# Substitutions in a nanobody against a Mycoplasmatota S1 RNA-binding domain-containing protein

Target, an S1 RNA-binding domain-containing protein from Mycoplasmatota: MKNGDIVTGKVKSINKNYFWVDLPNDYQGVVFIQEVSDYYIKNLSEMFVLGDEIKLKVLSVSHRNKKASLSFKAIRPKYLKIPFTYKINETKNGFENLFQHAKKEVEKWRK

Starting nanobody, numbered sequentially along its chain: EVQLVESGGGLVQAGGSLRLSCVASGIDVETSHLAWYRQPPGNERDWVATILLDSTGYADSVKGRFTVSRDNAKNTLYLQMNSLEPEDTATYYCWDFLNEIWGQGTLVTVSS

In silico complex, binder last:
């Protein structure tokens, strides 16, 4: 299990601001409320039930402690205010990357 | 060994500001799942803010007033606290979720 993997967790406990899941190989995962939705959540226990099996994206892992930090929203566009999560800043000309992307989209529509 | 050391606490008047620091060793704050908690006198520790990669989260009671951030070069986590209120009085702790390590805490007292 590594960062970026999609894993299935079984809901173990639900707290006010986060919930824990059981993961394969005796790992445990935590999902914080800000990783559930970009929108307001009144009560986590209204969204999740103990024993639910949920697909989650791995954000960080400690193999020593067999724990991972997970995201619910990262693979679910309806819970994101900005569904595109890629970054256009890996070069010193971040505008150039965005410009090339826009050209590609326009070219696609011309054909 | 993982170690977290908080500093920057003190006495401040209501409406004031403080910045807390948590210097880490044995981990990289850039990739760690870190949080600020606080323990008001006579109460249990309460979650304040969390940072992981580009994601931050805040308790409702501090949203808009507190900002969590980090300086990867100094391996330090920060909590900027603005518009402080007497109910913000607590010992503030840095926490590493995945390594289960607490700092020793730094006391913040907000006077009326």

All structures and binding effects described here were computed, and none were measured.

## Trial 1: S55A + F97R

S55A + F97R was predicted to impair binding. In the starting nanobody, S55 in CDR2 hydrogen-bonded to target E35, and F97 in CDR3 packed against target F32. Alanine lacks the hydroxyl for that bond, and arginine put a charge where an aromatic ring had been. The variant could not be placed reliably on the target, and either substitution could have been responsible. Neither was kept.

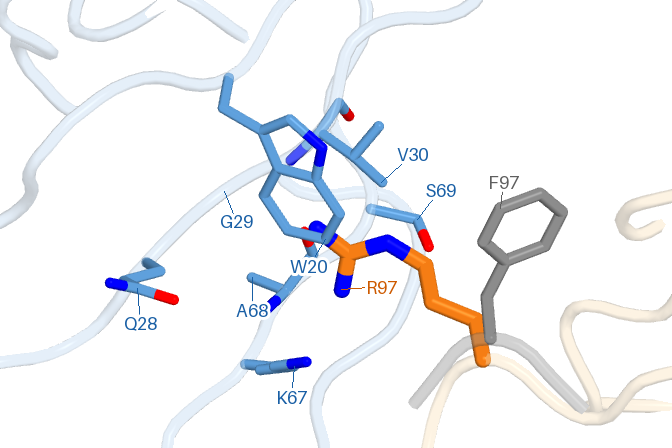
F97R is overlaid on the parent's pose near target W20, V30 and K67, with the old side chain gray, the new one orange and target residues blue. Only one of the repeated predictions is pictured each time, with dashes for its possible hydrogen bonds; the text counts only contacts that most of the models share.

## Trial 2: H33N + L98R

The pair H33N + L98R was also predicted to impair binding. H33 in CDR1 had rested on target F32 and hydrogen-bonded to target S69, while L98 in CDR3 had covered target S60, V61, S62, K67 and A68. No dependable binding pose emerged. Asparagine offers less packing surface than histidine, and arginine may have been repelled by target K67, but these effects could not be separated. The parent sequence stayed unchanged.

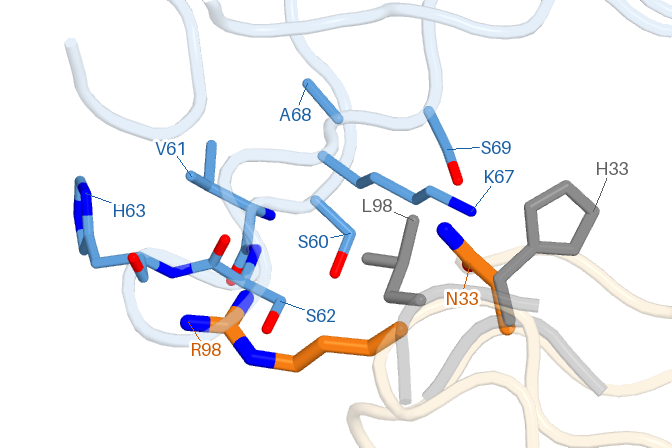
L98R and H33N are overlaid on the parent's pose beside target S60, S62, K67 and S69.

## Trial 3: T31S + T56Y

With T31S + T56Y, predicted binding was essentially unchanged. The backbone of T31 in CDR1 had hydrogen-bonded to target S60, whereas serine only grazed that residue. In CDR2, both threonine and the much larger tyrosine at position 56 merely brushed target Q34. Both side chains therefore seemed peripheral to the interface, and the pair was not adopted.

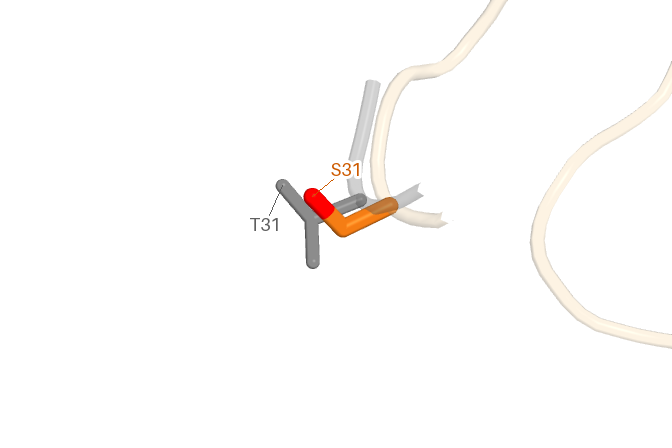
T31S is shown with no target residue near enough to be drawn.

## Trial 4: L98Y

L98Y was predicted to improve binding greatly. Tyrosine kept leucine's packing against target S62, K67 and A68, and added hydrogen bonds to target S60 and S69, including their backbones. Its own backbone hydrogen bond moved from target N65 to K67. Elsewhere, binder L52 gained packing on target S60 and S69, while binder E100 lost its packing on target K67 but kept their salt bridge.

Tyrosine probably suited this site because its ring could cover the target's strands while its hydroxyl reached polar groups that leucine could not satisfy. The variant became the parent sequence.

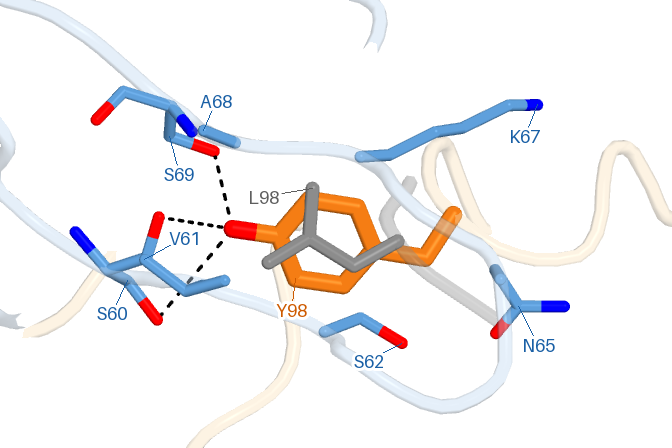
L98Y is shown among target S60, S62, K67, A68 and S69.

## Trial 5: F97M + E100Y

F97M + E100Y was predicted to impair binding severely. These CDR3 substitutions removed the ring that had packed on target F32 and the negative charge that had formed a salt bridge with target K67. Methionine is hydrophobic but lacks a flat, rigid face, and tyrosine is uncharged. The pose became uncertain, leaving the share of each loss unknown, and both substitutions were discarded.

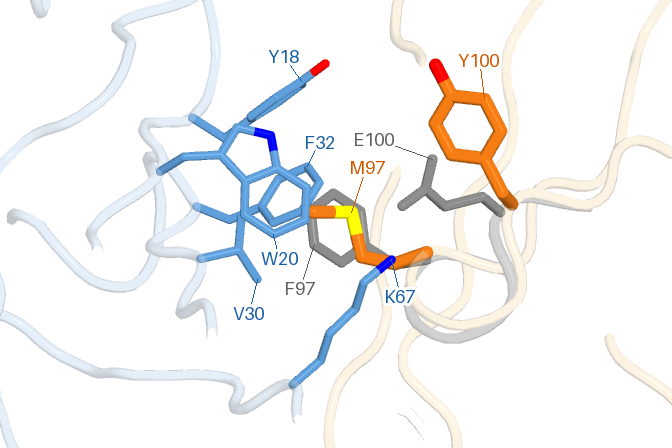
F97M and E100Y are overlaid on the parent's pose near target W20, F32 and K67.

## Trial 6: S55G

On its own, S55G was predicted to impair binding sharply. Binder S55 had both packed against and hydrogen-bonded to E35, in a helix of the target, and without it no reliable pose was found. Loss of the hydroxyl was a plausible cause, as alanine in trial 1 lacked it too, although glycine may also have loosened CDR2. Serine was retained.

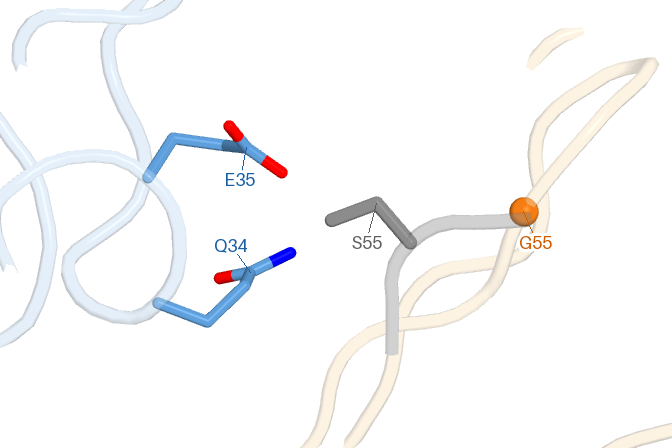
S55G is shown beside target Q34 and E35.

## Trial 7: T50L

For T50L, the prediction was greatly impaired binding. Leucine at this CDR2 position still packed on target F32, as threonine had, but binder H33 and framework residue W47 both lost their packing on that ring. H33 also exchanged its hydrogen bond to target S69 for one to S60, and binder L52 gained contact with target E35. The larger side chain apparently crowded its neighbors away from target F32, so T50 stayed.

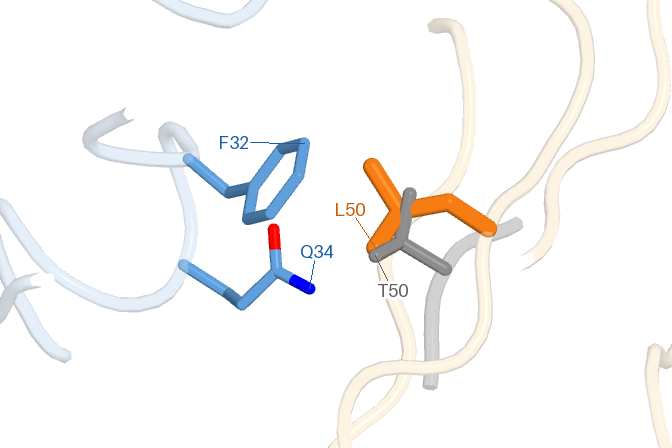
T50L is shown next to target F32 and Q34.

## Trial 8: D28T + Y98L

D28T + Y98L was predicted to impair binding substantially. Position 28 in CDR1 made no lasting target contact with either side chain. Leucine at binder position 98 resumed its earlier packing but lacked the hydrogen bonds to target S60 and S69. Binder L52 lost contact with those serines, and binder N99 lost its hydrogen bond to target N65. Since this undid trial 4, removing tyrosine was the likely cause. The parent sequence was kept.

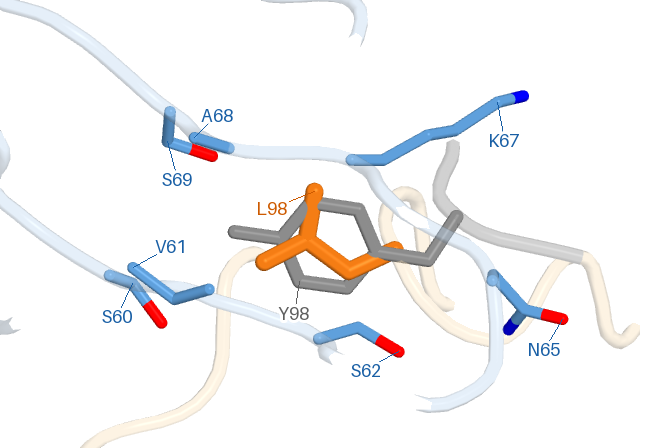
Y98L is shown with target S60, N65, K67 and S69.

## Trial 9: G57D

A large impairment of binding was predicted for G57D. Glycine in CDR2 had scarcely reached target Q34, and aspartate packed against it. Other contacts appeared, including a salt bridge from binder D46 to target K16. However, binder S55 lost its hydrogen bond to target E35, binder L52 left target S69, and binder W47 left target I33. A negative charge near target E35 may have shifted the interface in ways the new contacts could not offset. G57D was dropped.

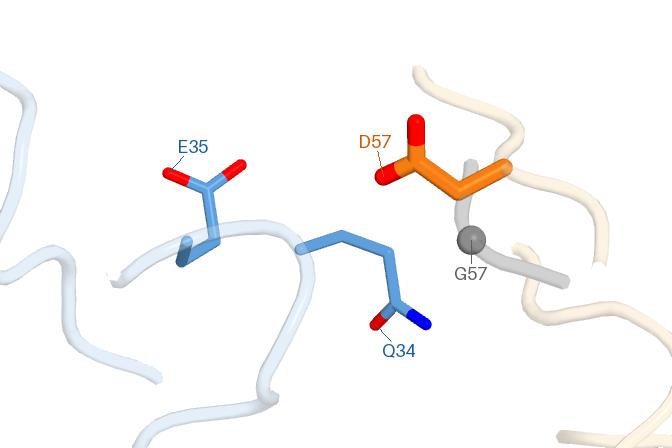
G57D is shown near target Q34 and E35.

## Trial 10: L52R

L52R was predicted to impair binding markedly. Leucine at this CDR2 position had packed on target L59, S60 and S69, whereas the arginine variant had no trustworthy pose. A long, charged side chain was probably hard to accommodate against the hydrophobic L59 of the target. Leucine remained in the parent sequence.

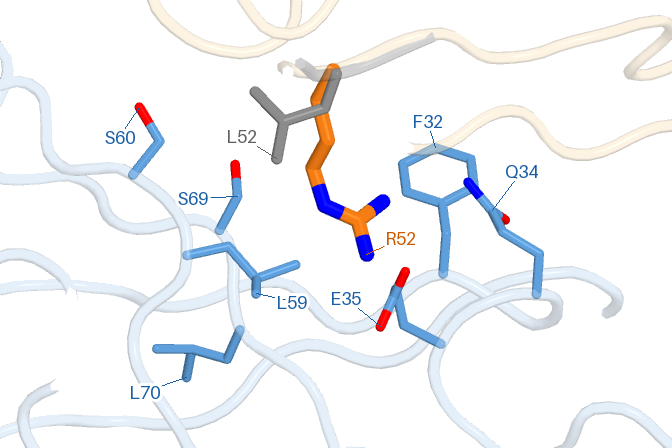
L52R is overlaid on the parent's pose near target E35, L59, S60 and S69.

## Trial 11: L52I + L53V

Together, L52I + L53V were predicted to improve binding. Binder I52 kept the packing on target L59 and S69, though not on S60. Binder V53 made only glancing contact with target L59 and S60, much as leucine had with L59. These small changes did not explain the gain. Both new residues branch close to the backbone and might have steadied CDR2, but neither was tested alone. Both entered the parent sequence.

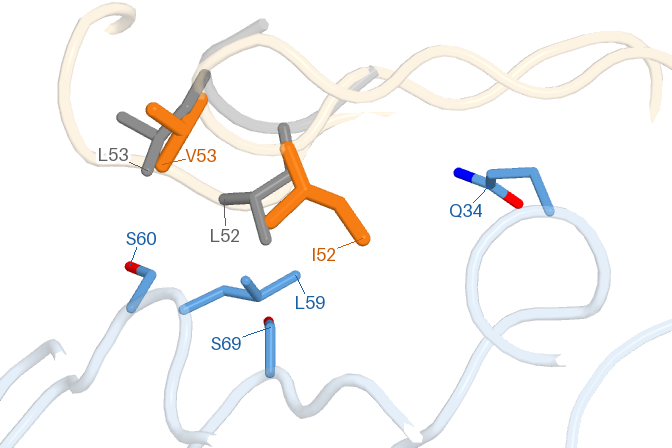
L52I and L53V are shown beside target L59, S60 and S69.

## Trial 12: V53L + Y98L

The combination V53L + Y98L was predicted to impair binding. Binder L53 now packed on target L59, binder T50 gained a backbone hydrogen bond to target Q34, and binder E100 regained packing on target K67. Against these gains, leucine at position 98 again gave up the hydrogen bonds to target S60 and S69. That loss probably mattered more, judging from trial 4, and neither reversion was kept.

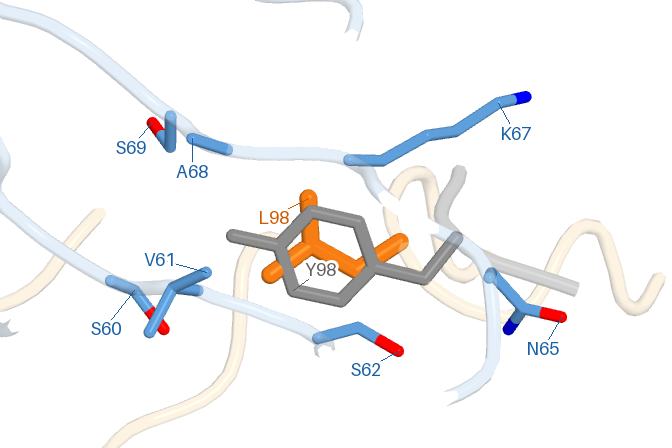
Y98L is shown against target S60, V61, K67 and S69.

## Trial 13: G57P + Y98H

G57P + Y98H was predicted to impair binding strongly. Binder G57 had only skimmed target Q34, while binder Y98 had linked target S60 and S69, and the variant could not be positioned with confidence. Proline restricts the backbone and may have distorted CDR2. Histidine, though aromatic and polar, may have been too short to reproduce tyrosine's hydrogen bonds. With the cause unresolved, the parent sequence stood.

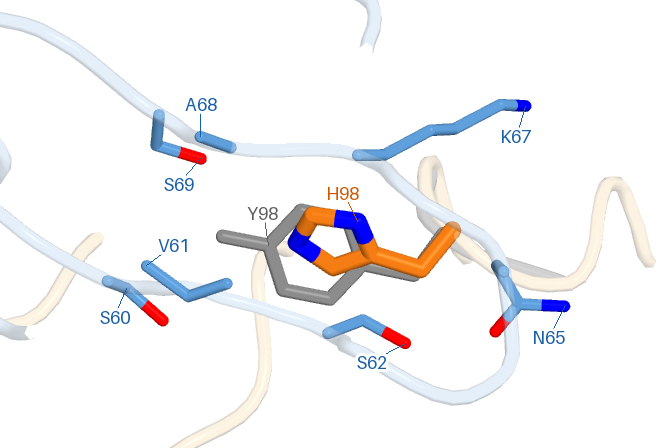
Y98H is overlaid on the parent's pose among target S60, S62, K67 and S69.

## Trial 14: F97R

Tested alone, F97R was predicted to impair binding severely. In the parent sequence, F97 packed on target F32 and its backbone hydrogen-bonded to target K67. Arginine left no credible pose, so this substitution could have sufficed to explain trial 1. Together with the methionine variant in trial 5, the result suggested a preference for an aromatic ring here. F97 was retained.

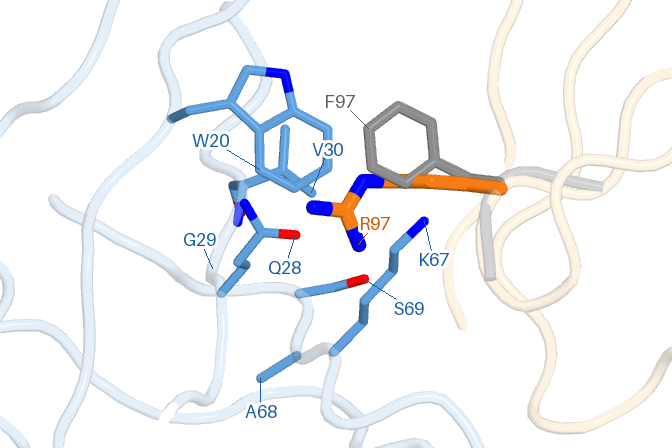
F97R is overlaid on the parent's pose near target W20, V30 and K67.

## Trial 15: T31K + Y98L

Binding was predicted to be greatly impaired by T31K + Y98L. Binder K31 made a backbone hydrogen bond to target S60, which threonine only lightly touched in this parent sequence. Binder L98, however, lacked tyrosine's bonds to target S60 and S69. Binder N99 rearranged its hydrogen bonds around target S62 and N65, and binder W47 lost target I33. The outcome matched the other tyrosine reversions, although lysine may have contributed. Both substitutions were rejected.

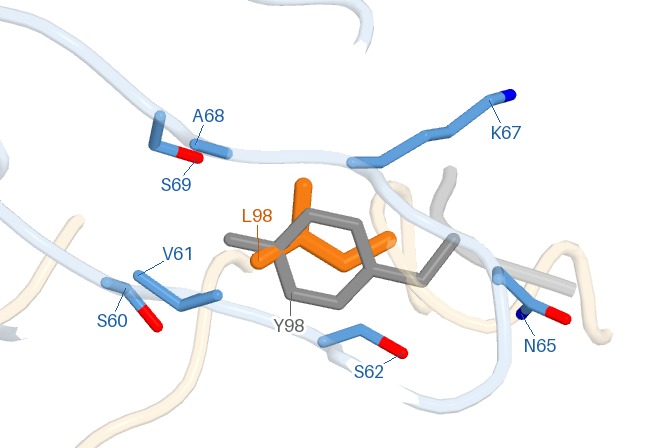
Y98L is shown near target S60, S62, N65 and S69.

## Trial 16: S55G

S55G, now in the parent sequence carrying I52 and V53, was again predicted to impair binding sharply. Serine's packing and hydrogen bond with target E35 were removed, and once more no reliable pose resulted. The neighboring CDR2 substitutions had apparently not made this contact dispensable, so S55 stayed.

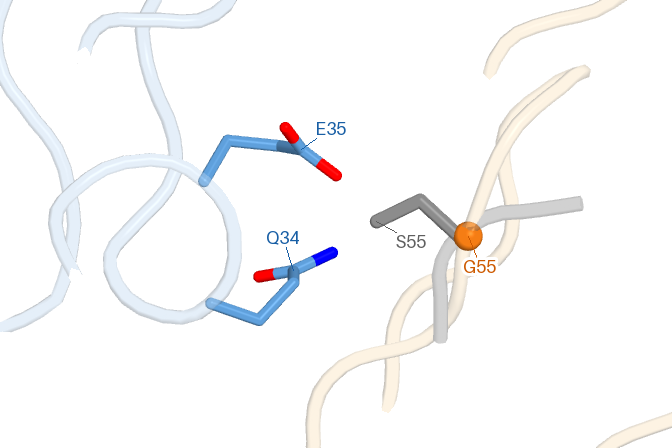
S55G is overlaid on the parent's pose beside target Q34 and E35.

## Trial 17: G57M + N99D

G57M + N99D was predicted to improve binding. Where binder G57 had hardly touched target Q34, methionine packed on target F32, Q34 and E35. In CDR3, D99 preserved asparagine's hydrogen bond to target N65 and added a salt bridge to R64 in the same target loop. Binder Y98 gained packing on target V61 and a backbone hydrogen bond to target N65, while binder W47 lost its contacts with target N17, F32 and I33.

Methionine plausibly filled space without the charge that aspartate had brought to position 57, and D99 complemented a positive residue on the target. Neither could be credited alone, and both were carried forward.

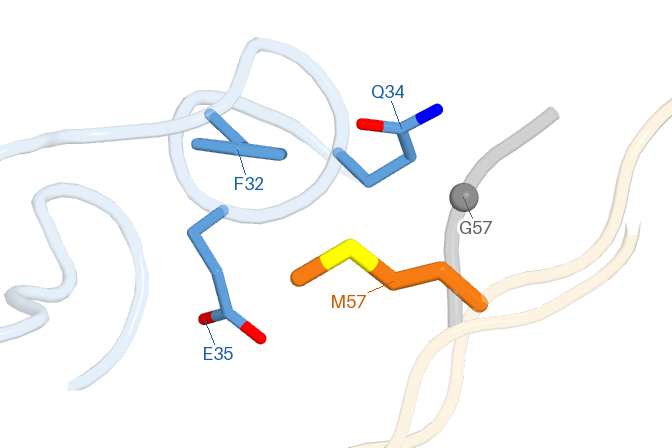
G57M is shown against target F32, Q34 and E35.

## The final design

The best design carried L52I + L53V + G57M + L98Y + N99D. It was predicted to bind far better than the starting nanobody, and its interface was modelled with confidence.

Final sequence: EVQLVESGGGLVQAGGSLRLSCVASGIDVETSHLAWYRQPPGNERDWVATIIVDSTMYADSVKGRFTVSRDNAKNTLYLQMNSLEPEDTATYYCWDFYDEIWGQGTLVTVSS

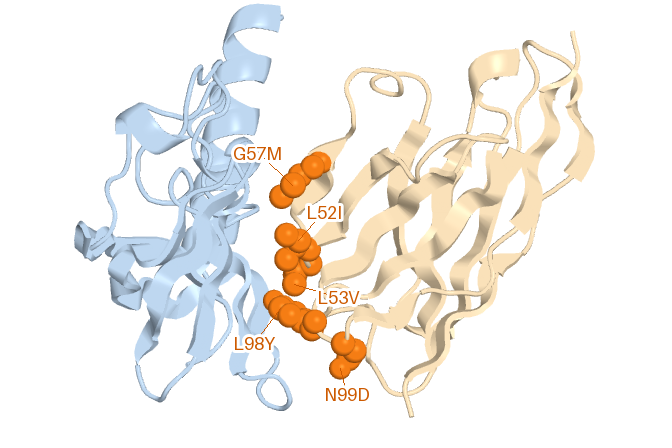
The final complex is shown with the target pale blue, the binder pale orange and the side chains that differ from the start as orange spheres.

## What this target wants from a binder

The predictions favored tyrosine at binder position 98, where it combined packing on the target's strands with hydrogen bonds to target S60 and S69. They also favored serine at 55, bonded to target E35, and phenylalanine at 97, which in the final design lay against target W20, V30 and F32.

Around these, the favored design placed a branched hydrophobic residue at 52 against target L59, a small threonine at 50, and histidine at 33 to contact target F32 and S69. Methionine at 57 covered target F32, Q34 and E35, while acidic residues at 99 and 100 paired with target R64 and K67. Support for the choices at 33, 53, 57, 99 and 100 was less direct, because each came from combined substitutions.

The predictions argued against replacing binder Y98 with leucine, removing the S55 side chain, enlarging T50 to leucine, putting arginine at 52 or 97, or placing aspartate at 57 near target E35. Overall, they favored keeping the polar anchors and adding packing only where it did not displace them.